Q: What is the target, and where does the binder sit?

A: It is large ribosomal subunit protein bL17 from Malacoplasma penetrans. The binder, a nanobody, is modelled against its strands and a neighboring helix and loop. All structures and outcomes here are computed, not measured.

Q: The target sequence is: MSYINKKGKTTSWRLMVIRQQVSEVIANNQITTTLTKAKETRKHVDRIITLAKKNTLASRRAAAAILLDTSISTKDQLIQKLFTDLQKKYTSRNGGYTRILKLGRRKGDNVEEAILQLV

The starting nanobody is: QLQLVESGGGLVQAGGSLRLSCTASGFTDWMGWFRQGPGKEREFVASIWISDGSIYYADSVKGRFTISRDNAKNTLYLQMNSLKSEDTAVYYCAARPRSRSSAGYRIMYWGKGTRVTVSS

This is the structural model for those sequences.
Amino acid sequence: MSYINKKGKTTSWRLMVIRQQVSEVIANNQITTTLTKAKETRKHVDRIITLAKKNTLASRRAAAAILLDTSISTKDQLIQKLFTDLQKKYTSRNGGYTRILKLGRRKGDNVEEAILQLV
Amino acid sequence: QLQLVESGGGLVQAGGSLRLSCTASGFTDWMGWFRQGPGKEREFVASIWISDGSIYYADSVKGRFTISRDNAKNTLYLQMNSLKSEDTAVYYCAARPRSRSSAGYRIMYWGKGTRVTVSS
Repeated sequence: MSYINKKGKTTSWRLMVIRQQVSEVIANNQITTTLTKAKETRKHVDRIITLAKKNTLASRRAAAAILLDTSISTKDQLIQKLFTDLQKKYTSRNGGYTRILKLGRRKGDNVEEAILQLV
Repeated sequence: QLQLVESGGGLVQAGGSLRLSCTASGFTDWMGWFRQGPGKEREFVASIWISDGSIYYADSVKGRFTISRDNAKNTLYLQMNSLKSEDTAVYYCAARPRSRSSAGYRIMYWGKGTRVTVSS
């Protein structure tokens, strides 16, 4: 039995949003988004940094399948940053590559936003 | 590219007051203050949502600090009263540019910080 949410337009759109947010975190070292999206994107940022630490042809291809062009960096520039700068930065750290800082809730719509940033 | 310039830091006796200012170079939808004390991680202090005026304070500063904004000057203020030694930190202004993007995220911009030292 197929999962409609995993294979429908909503699932594909949610994956694209996650890819965009991961790419922006790598490009800008941080993003601001809803607390819920920050927590989900954190998981994928941790995964892509783990790929960088493996630093194999397979891990480079896997990272390339996730990353997108951003306003300040091309996908190729992000791969370079990931597999040189960030790979070296996190050599001795095992997990915990990001921090979430809460920004509070707006009274009008009660949405909590947060900063997701690389440590 | 949004630029933020803080001012108003300095040395003050416990129980005293300071007023911090932060001028932004462009339109924002959120502005706030963070601080980083000696040997501590950066922590949230206060914020304002530009769209509806919602204000939020960290518990440690509630009742003592007041955030406000002058829209005409695009300037954020932090009035700090009843200062304690625990308030000693570098205070950073932070802001998020106003955007009509449907992406659901923004880039946070930070000032260079202004030092506040509270002596006993």

Numbering is sequential along each chain, and all changes are in the binder. What about Ser54Tyr, Arg96Lys and Tyr105Arg together?

A: Ser54 touches target Lys107, Arg96 forms a salt bridge with target Glu113, and Tyr105 hydrogen-bonds to target Glu24. The mutant is a poorer predicted binder. It has no reliable pose to explain why, and the start remains the working design.

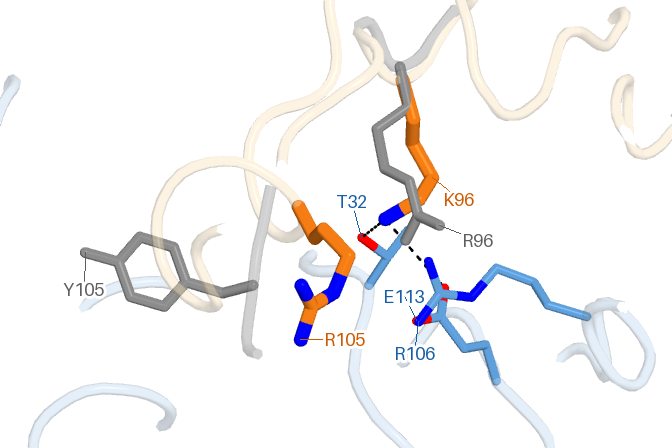
Tyr105Arg and Arg96Lys by target Thr32, Arg106 and Glu113, with the old binder overlaid on the new pose, old side chains gray, new ones orange and target residues blue. Dashes in these pictures mark polar contacts in a single prediction; the text goes by what most predictions agree on, which may be fewer bonds.

Q: And Trp30Leu, Gly104Phe and Arg106Tyr?

A: Trp30 rests on target Leu103, while the other two make backbone hydrogen bonds to target Thr33 and Thr32, respectively. Computed binding goes down, and the nanobody's placement becomes uncertain.

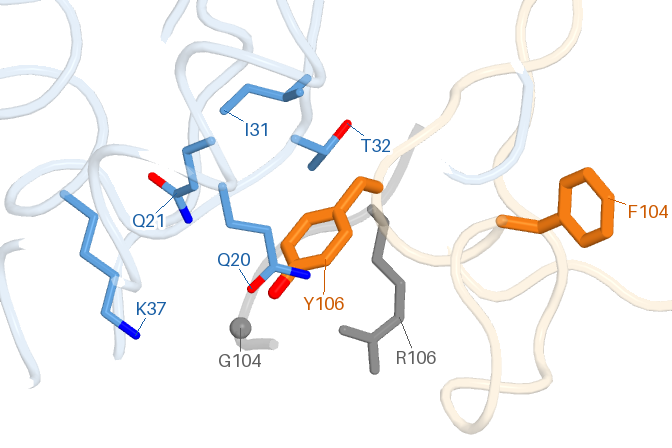
Arg106Tyr and Gly104Phe near target Gln21, Ile31 and Thr32.

Q: What do Trp49Phe, Asp52Ser and Pro97Leu do?

A: Trp49 lies against target Arg106 and Glu113, Asp52 hydrogen-bonds to target Gly108's backbone, and Pro97 has no lasting contact. Predicted binding is weaker, with no dependable structure to show which change is responsible.

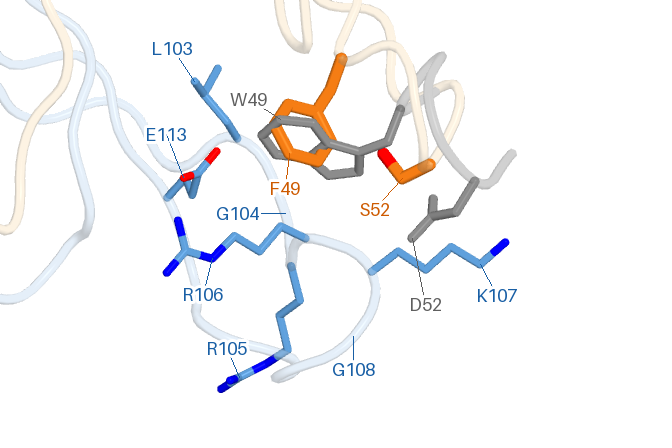
Trp49Phe and Asp52Ser beside target Arg106, Gly108 and Glu113.

Q: How about Trp30Leu, Trp49Tyr and Tyr105Phe?

A: The old rings cover target Leu103, Arg106 and Glu24, respectively. Computed binding is about level, so the working design stays. Tyr49 adds hydrogen bonds to the target's Glu113 and Gly104 backbone, but Leu30 only grazes target Leu103, and Phe105 cannot hydrogen-bond to target Glu24. Gains and losses may cancel.

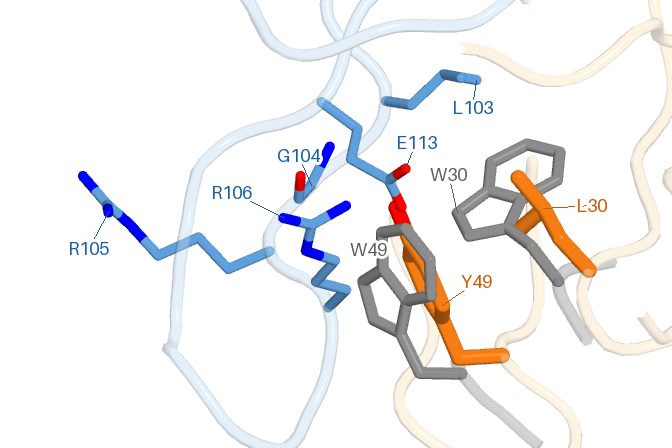
Trp49Tyr and Trp30Leu with target Leu103, Gly104 and Glu113.

Q: And Arg96Ser, Arg106Asn and Met108Ser?

A: Both arginines contact target Thr32, Arg96 also pairs with target Glu113, and Met108 leans on target Leu103 and Ile115. This mutant is far less likely to bind, by the model. No clear pose emerges, though losing a charge pair and hydrophobic packing together is a plausible cause.

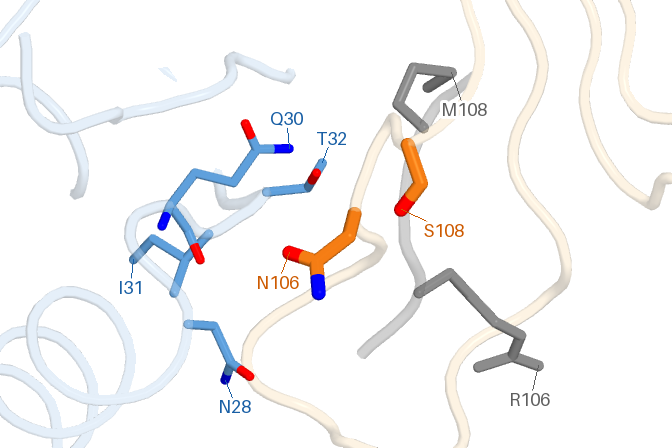
Arg106Asn and Met108Ser near target Gln30 and Thr32, with the old binder overlaid on the new pose.

Q: What happens with Ser51Asp, Ala103Val and Tyr105Leu?

A: Ser51 brushes target Arg106, Ala103 has no regular partner, and Tyr105 sits on target Gln21 and Glu24. Predicted binding hardly moves, and nothing is kept. Val103 reaches target Gln20 and Leu105 meets target Glu24 and Ser71, perhaps offsetting the lost tyrosine hydrogen bond.

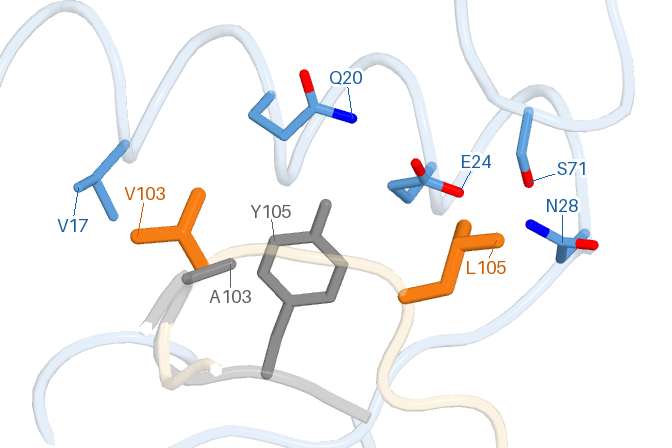
Tyr105Leu and Ala103Val near target Gln20, Glu24 and Ser71, with the old binder overlaid on the new pose.

Q: And Ser51Trp, Asp52Ser and Ser54Ala?

A: The original residues line the target from Arg106 to Gly108. The set is computed to be unfavorable, and its pose is too uncertain to suggest a reason.

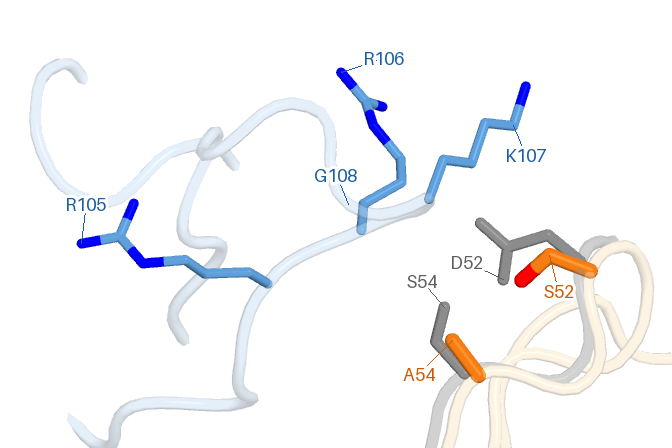
Asp52Ser and Ser54Ala beside target Lys107 and Gly108.

Q: What about Ala103Gly, Gly104Ile and Arg106Tyr?

A: Ala103 makes no consistent contact, while the other two hold target Thr33 and Thr32 through their backbones. Computed binding goes down. The model settles on no placement, leaving the cause open.

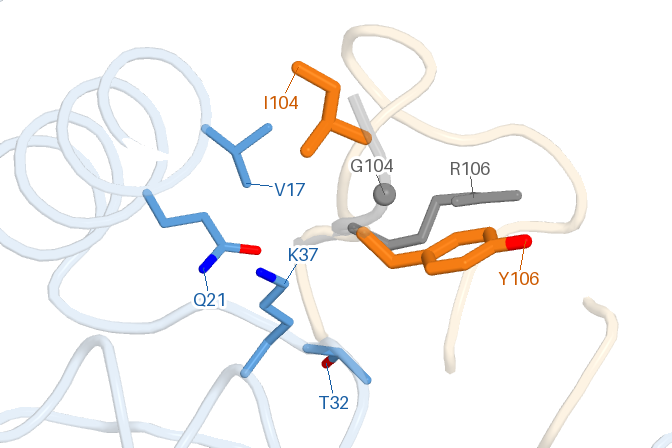
Gly104Ile and Arg106Tyr near target Val17, Gln21 and Thr32.

Q: How do Trp49Tyr, Arg96Tyr and Arg106Lys fare?

A: Trp49 and Arg96 both meet target Glu113, and binder Arg106 pairs backbones with target Thr32. Predicted binding is far stronger, making this the working design. Both tyrosines now hydrogen-bond to target Glu113, and Lys106 forms a salt bridge with it, despite lying near the positive target Arg106. Tyr49 also bonds to target Gly104's backbone. Neutral donors may suit an acid with a positive neighbor, but no single change can take the credit.

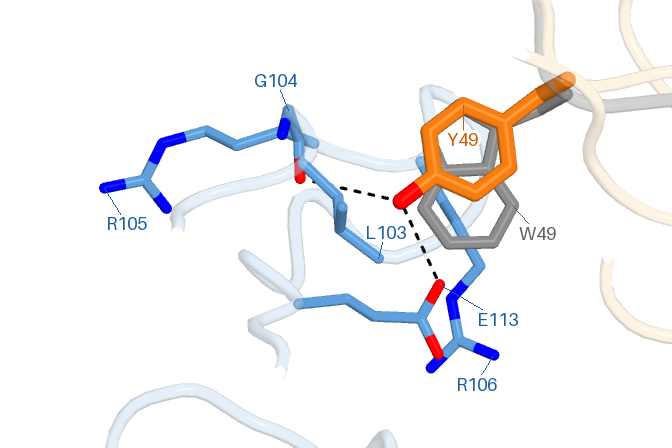
Trp49Tyr with target Gly104, Arg106 and Glu113.

Q: From there, what about Tyr96Arg, Gly104Phe and Lys106Tyr?

A: Tyr96 and Lys106 engage target Glu113, and binder Gly104 bonds to target Thr33. The mutant is a far poorer predicted binder. It lacks a trustworthy pose, so disruption around target Glu113 is only a guess.

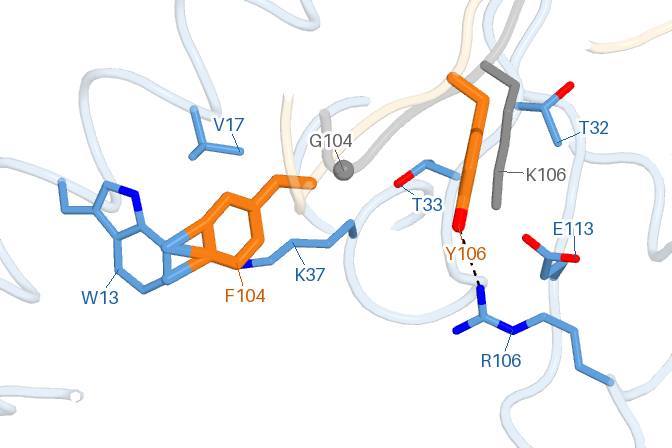
Lys106Tyr and Gly104Phe near target Trp13, Thr32 and Glu113.

Q: And Gly104Phe, Tyr105Phe and Lys106Arg?

A: The old residues bond to target Thr33, to target Gln20 and Glu24, and to target Thr32 and Glu113, respectively. Computed binding goes up slightly, and all three changes are kept. Phe104 reaches target Trp13 and Val17 while retaining its backbone bond, and Phe105 lies against target Glu24 and Ile31. The added nonpolar contact may just outweigh the lost salt bridge and tyrosine hydrogen bonds.

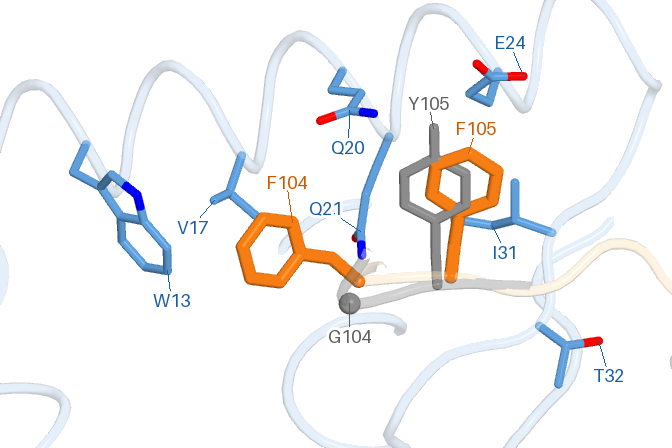
Tyr105Phe and Gly104Phe with target Trp13, Val17, Glu24 and Ile31.

Q: What do Trp30Val, Asp52Glu and Phe105Tyr do?

A: Trp30 covers target Leu103, Asp52 bonds to target Lys107's backbone, and Phe105 touches target Glu24 and Ile31. Predicted binding is much weaker. Val30 and Glu52 keep their partners, and Tyr105 regains its hydrogen bonds, but binder Phe34 and Phe44 lose target Leu103. Looser packing around that leucine may be the cost.

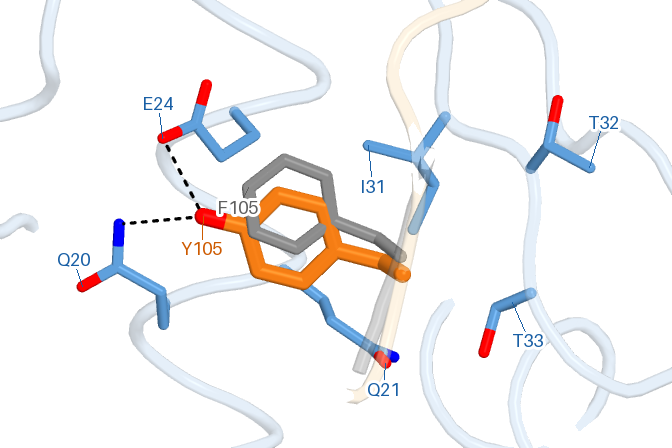
Phe105Tyr beside target Gln20, Glu24 and Ile31.

Q: And Tyr56Ser alone?

A: Tyr56 rests on target Gly104 and Arg105, hydrogen-bonding to the latter's backbone. The change is computed to be favorable and joins the working design. Ser56 scarcely reaches those residues, while binder Ser54 gains contact with target Lys107. A smaller side chain may let the loop settle, though the contacts explain little.

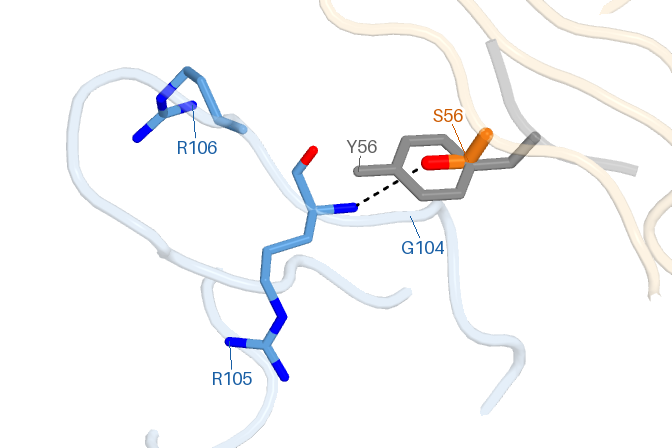
Tyr56Ser near target Gly104, Arg105 and Arg106.

Q: What about Tyr96Arg alone?

A: Tyr96 presses on target Thr32 and Glu113 and hydrogen-bonds to the latter. By the model, the mutant is less likely to bind. Arg96 makes a salt bridge with target Glu113 but sits close to target Arg106. Tyrosine probably does better by packing and bonding there without charge repulsion.

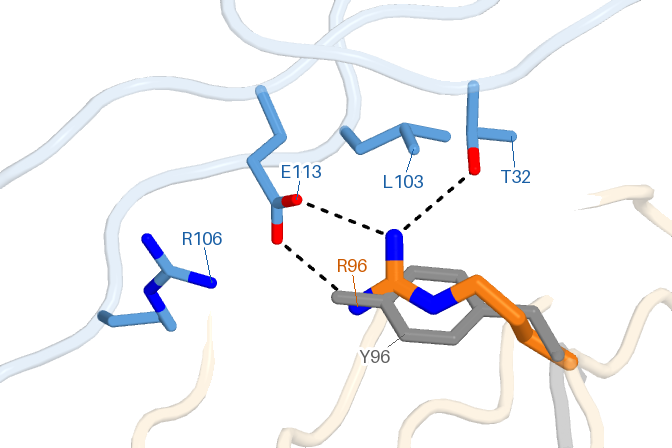
Tyr96Arg with target Thr32, Arg106 and Glu113.

Q: How about Tyr49Phe, Phe104Tyr and Phe105Tyr?

A: Tyr49 hydrogen-bonds to target Gly104 and Glu113, while the phenylalanines cover target Trp13, Val17, Glu24 and Ile31. Predicted binding is essentially unchanged, so the working design stands. Phe49 still packs but loses those bonds, as Tyr104 gains a bond to target Trp13 and Tyr105 bonds to target Gln20 and Glu24. The trade appears even.

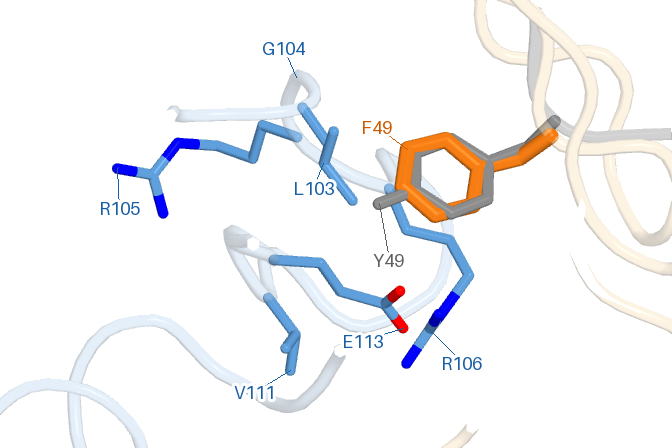
Tyr49Phe beside target Gly104, Arg106 and Glu113.

Q: And Arg106Tyr alone?

A: Binder Arg106 pairs backbones with target Thr32. Computed binding goes down slightly. Tyr106 preserves that pairing, so its own contacts don't explain the dip, although binder Ser54 loses its packing against target Lys107.

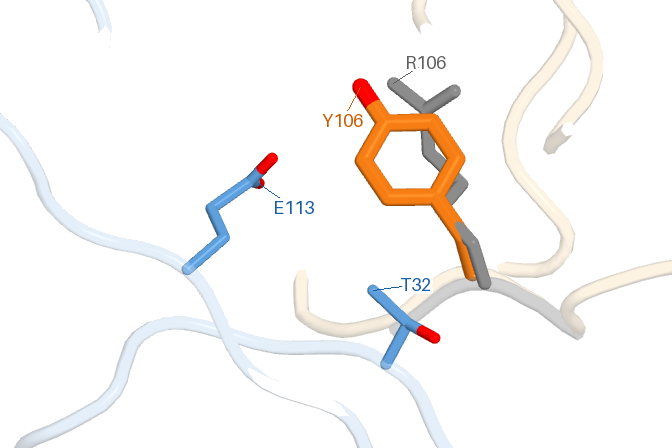
Arg106Tyr near target Thr32 and Glu113.

Q: What happens with Phe104Val, Arg106His and Ile107Thr?

A: Phe104 spans target Trp13 and Val17, binder Arg106 bonds to target Thr32, and Ile107 touches target Asn28. This is a poorer predicted binder. His106 keeps the backbone bond, but Val104 misses target Trp13 and Thr107 only skims target Asn28, suggesting that the smaller side chains cover too little surface.

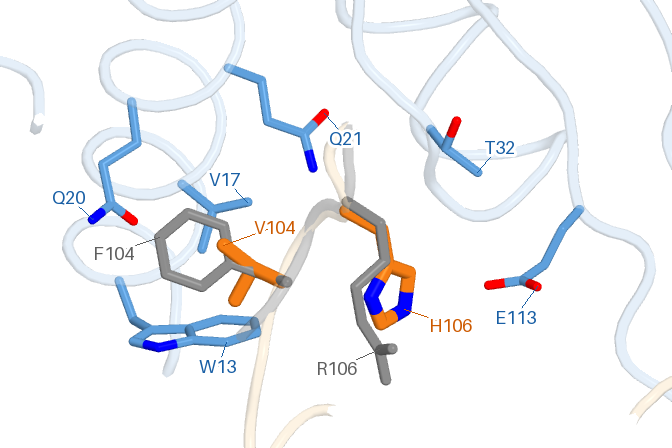
Phe104Val and Arg106His with target Trp13, Val17 and Thr32.

Q: And Ser56Tyr, Phe105Tyr and Arg106Tyr?

A: Ser56 grazes target Gly104 and Arg105, Phe105 meets target Glu24 and Ile31, and binder Arg106 holds target Thr32. The combination is computed to be strongly unfavorable. Tyr56 regains its contacts, but Tyr105 leaves target Ile31, and binder Phe34 and Phe44 again lose target Leu103. The separate costs of Tyr56 and Tyr106 may compound.

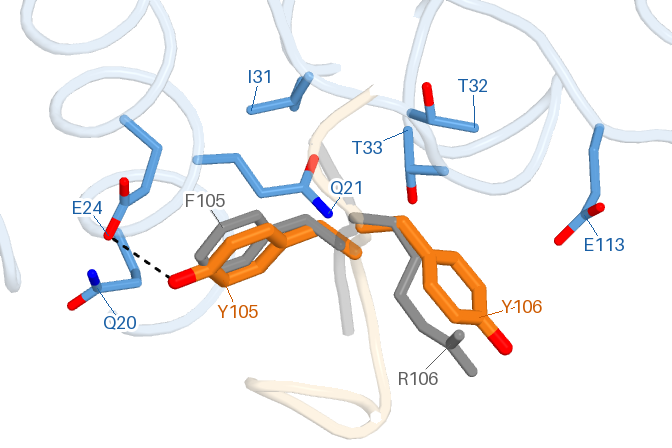
Phe105Tyr and Arg106Tyr near target Glu24, Ile31 and Thr32.

Q: Which design comes out best overall?

A: The one carrying Trp49Tyr, Tyr56Ser, Arg96Tyr, Gly104Phe and Tyr105Phe. It is a far better predicted binder than the start, with a confidently modelled interface. Its sequence is: QLQLVESGGGLVQAGGSLRLSCTASGFTDWMGWFRQGPGKEREFVASIYISDGSISYADSVKGRFTISRDNAKNTLYLQMNSLKSEDTAVYYCAAYPRSRSSAFFRIMYWGKGTRVTVSS

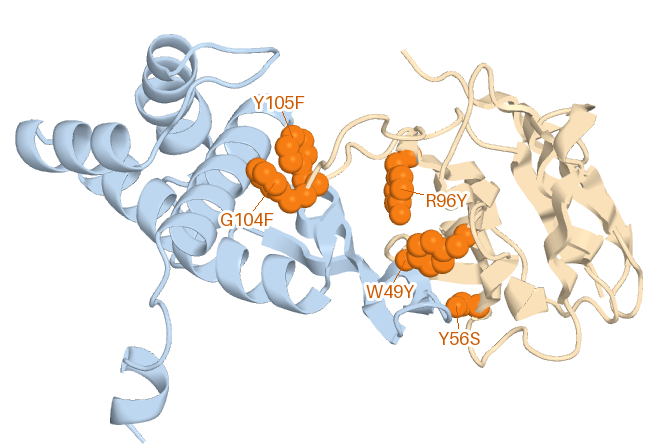
The whole final complex, target pale blue and binder pale orange, with side chains that differ from the start as orange spheres.

Q: What does this target want from a binder?

A: The predictions favor neutral aromatics around target Glu113, most clearly tyrosine over arginine at binder position 96. Tyr49 bonds there too, though its hydroxyl appears dispensable alongside other changes. They also favor a ring at binder 104 against target Trp13 and Val17, although that evidence comes from combined changes, and a small serine over tyrosine at binder 56. Binder Trp30, Phe34, Phe44 and Met108 supply hydrophobic cover for target Leu103, while the backbones of binder 104, 106 and 108 bond along the target strand from Thr33 to Gln30.

The predictions argue against thinning the packing around target Leu103 or placing a positive charge at binder 96, and mildly against replacing binder Arg106 with tyrosine.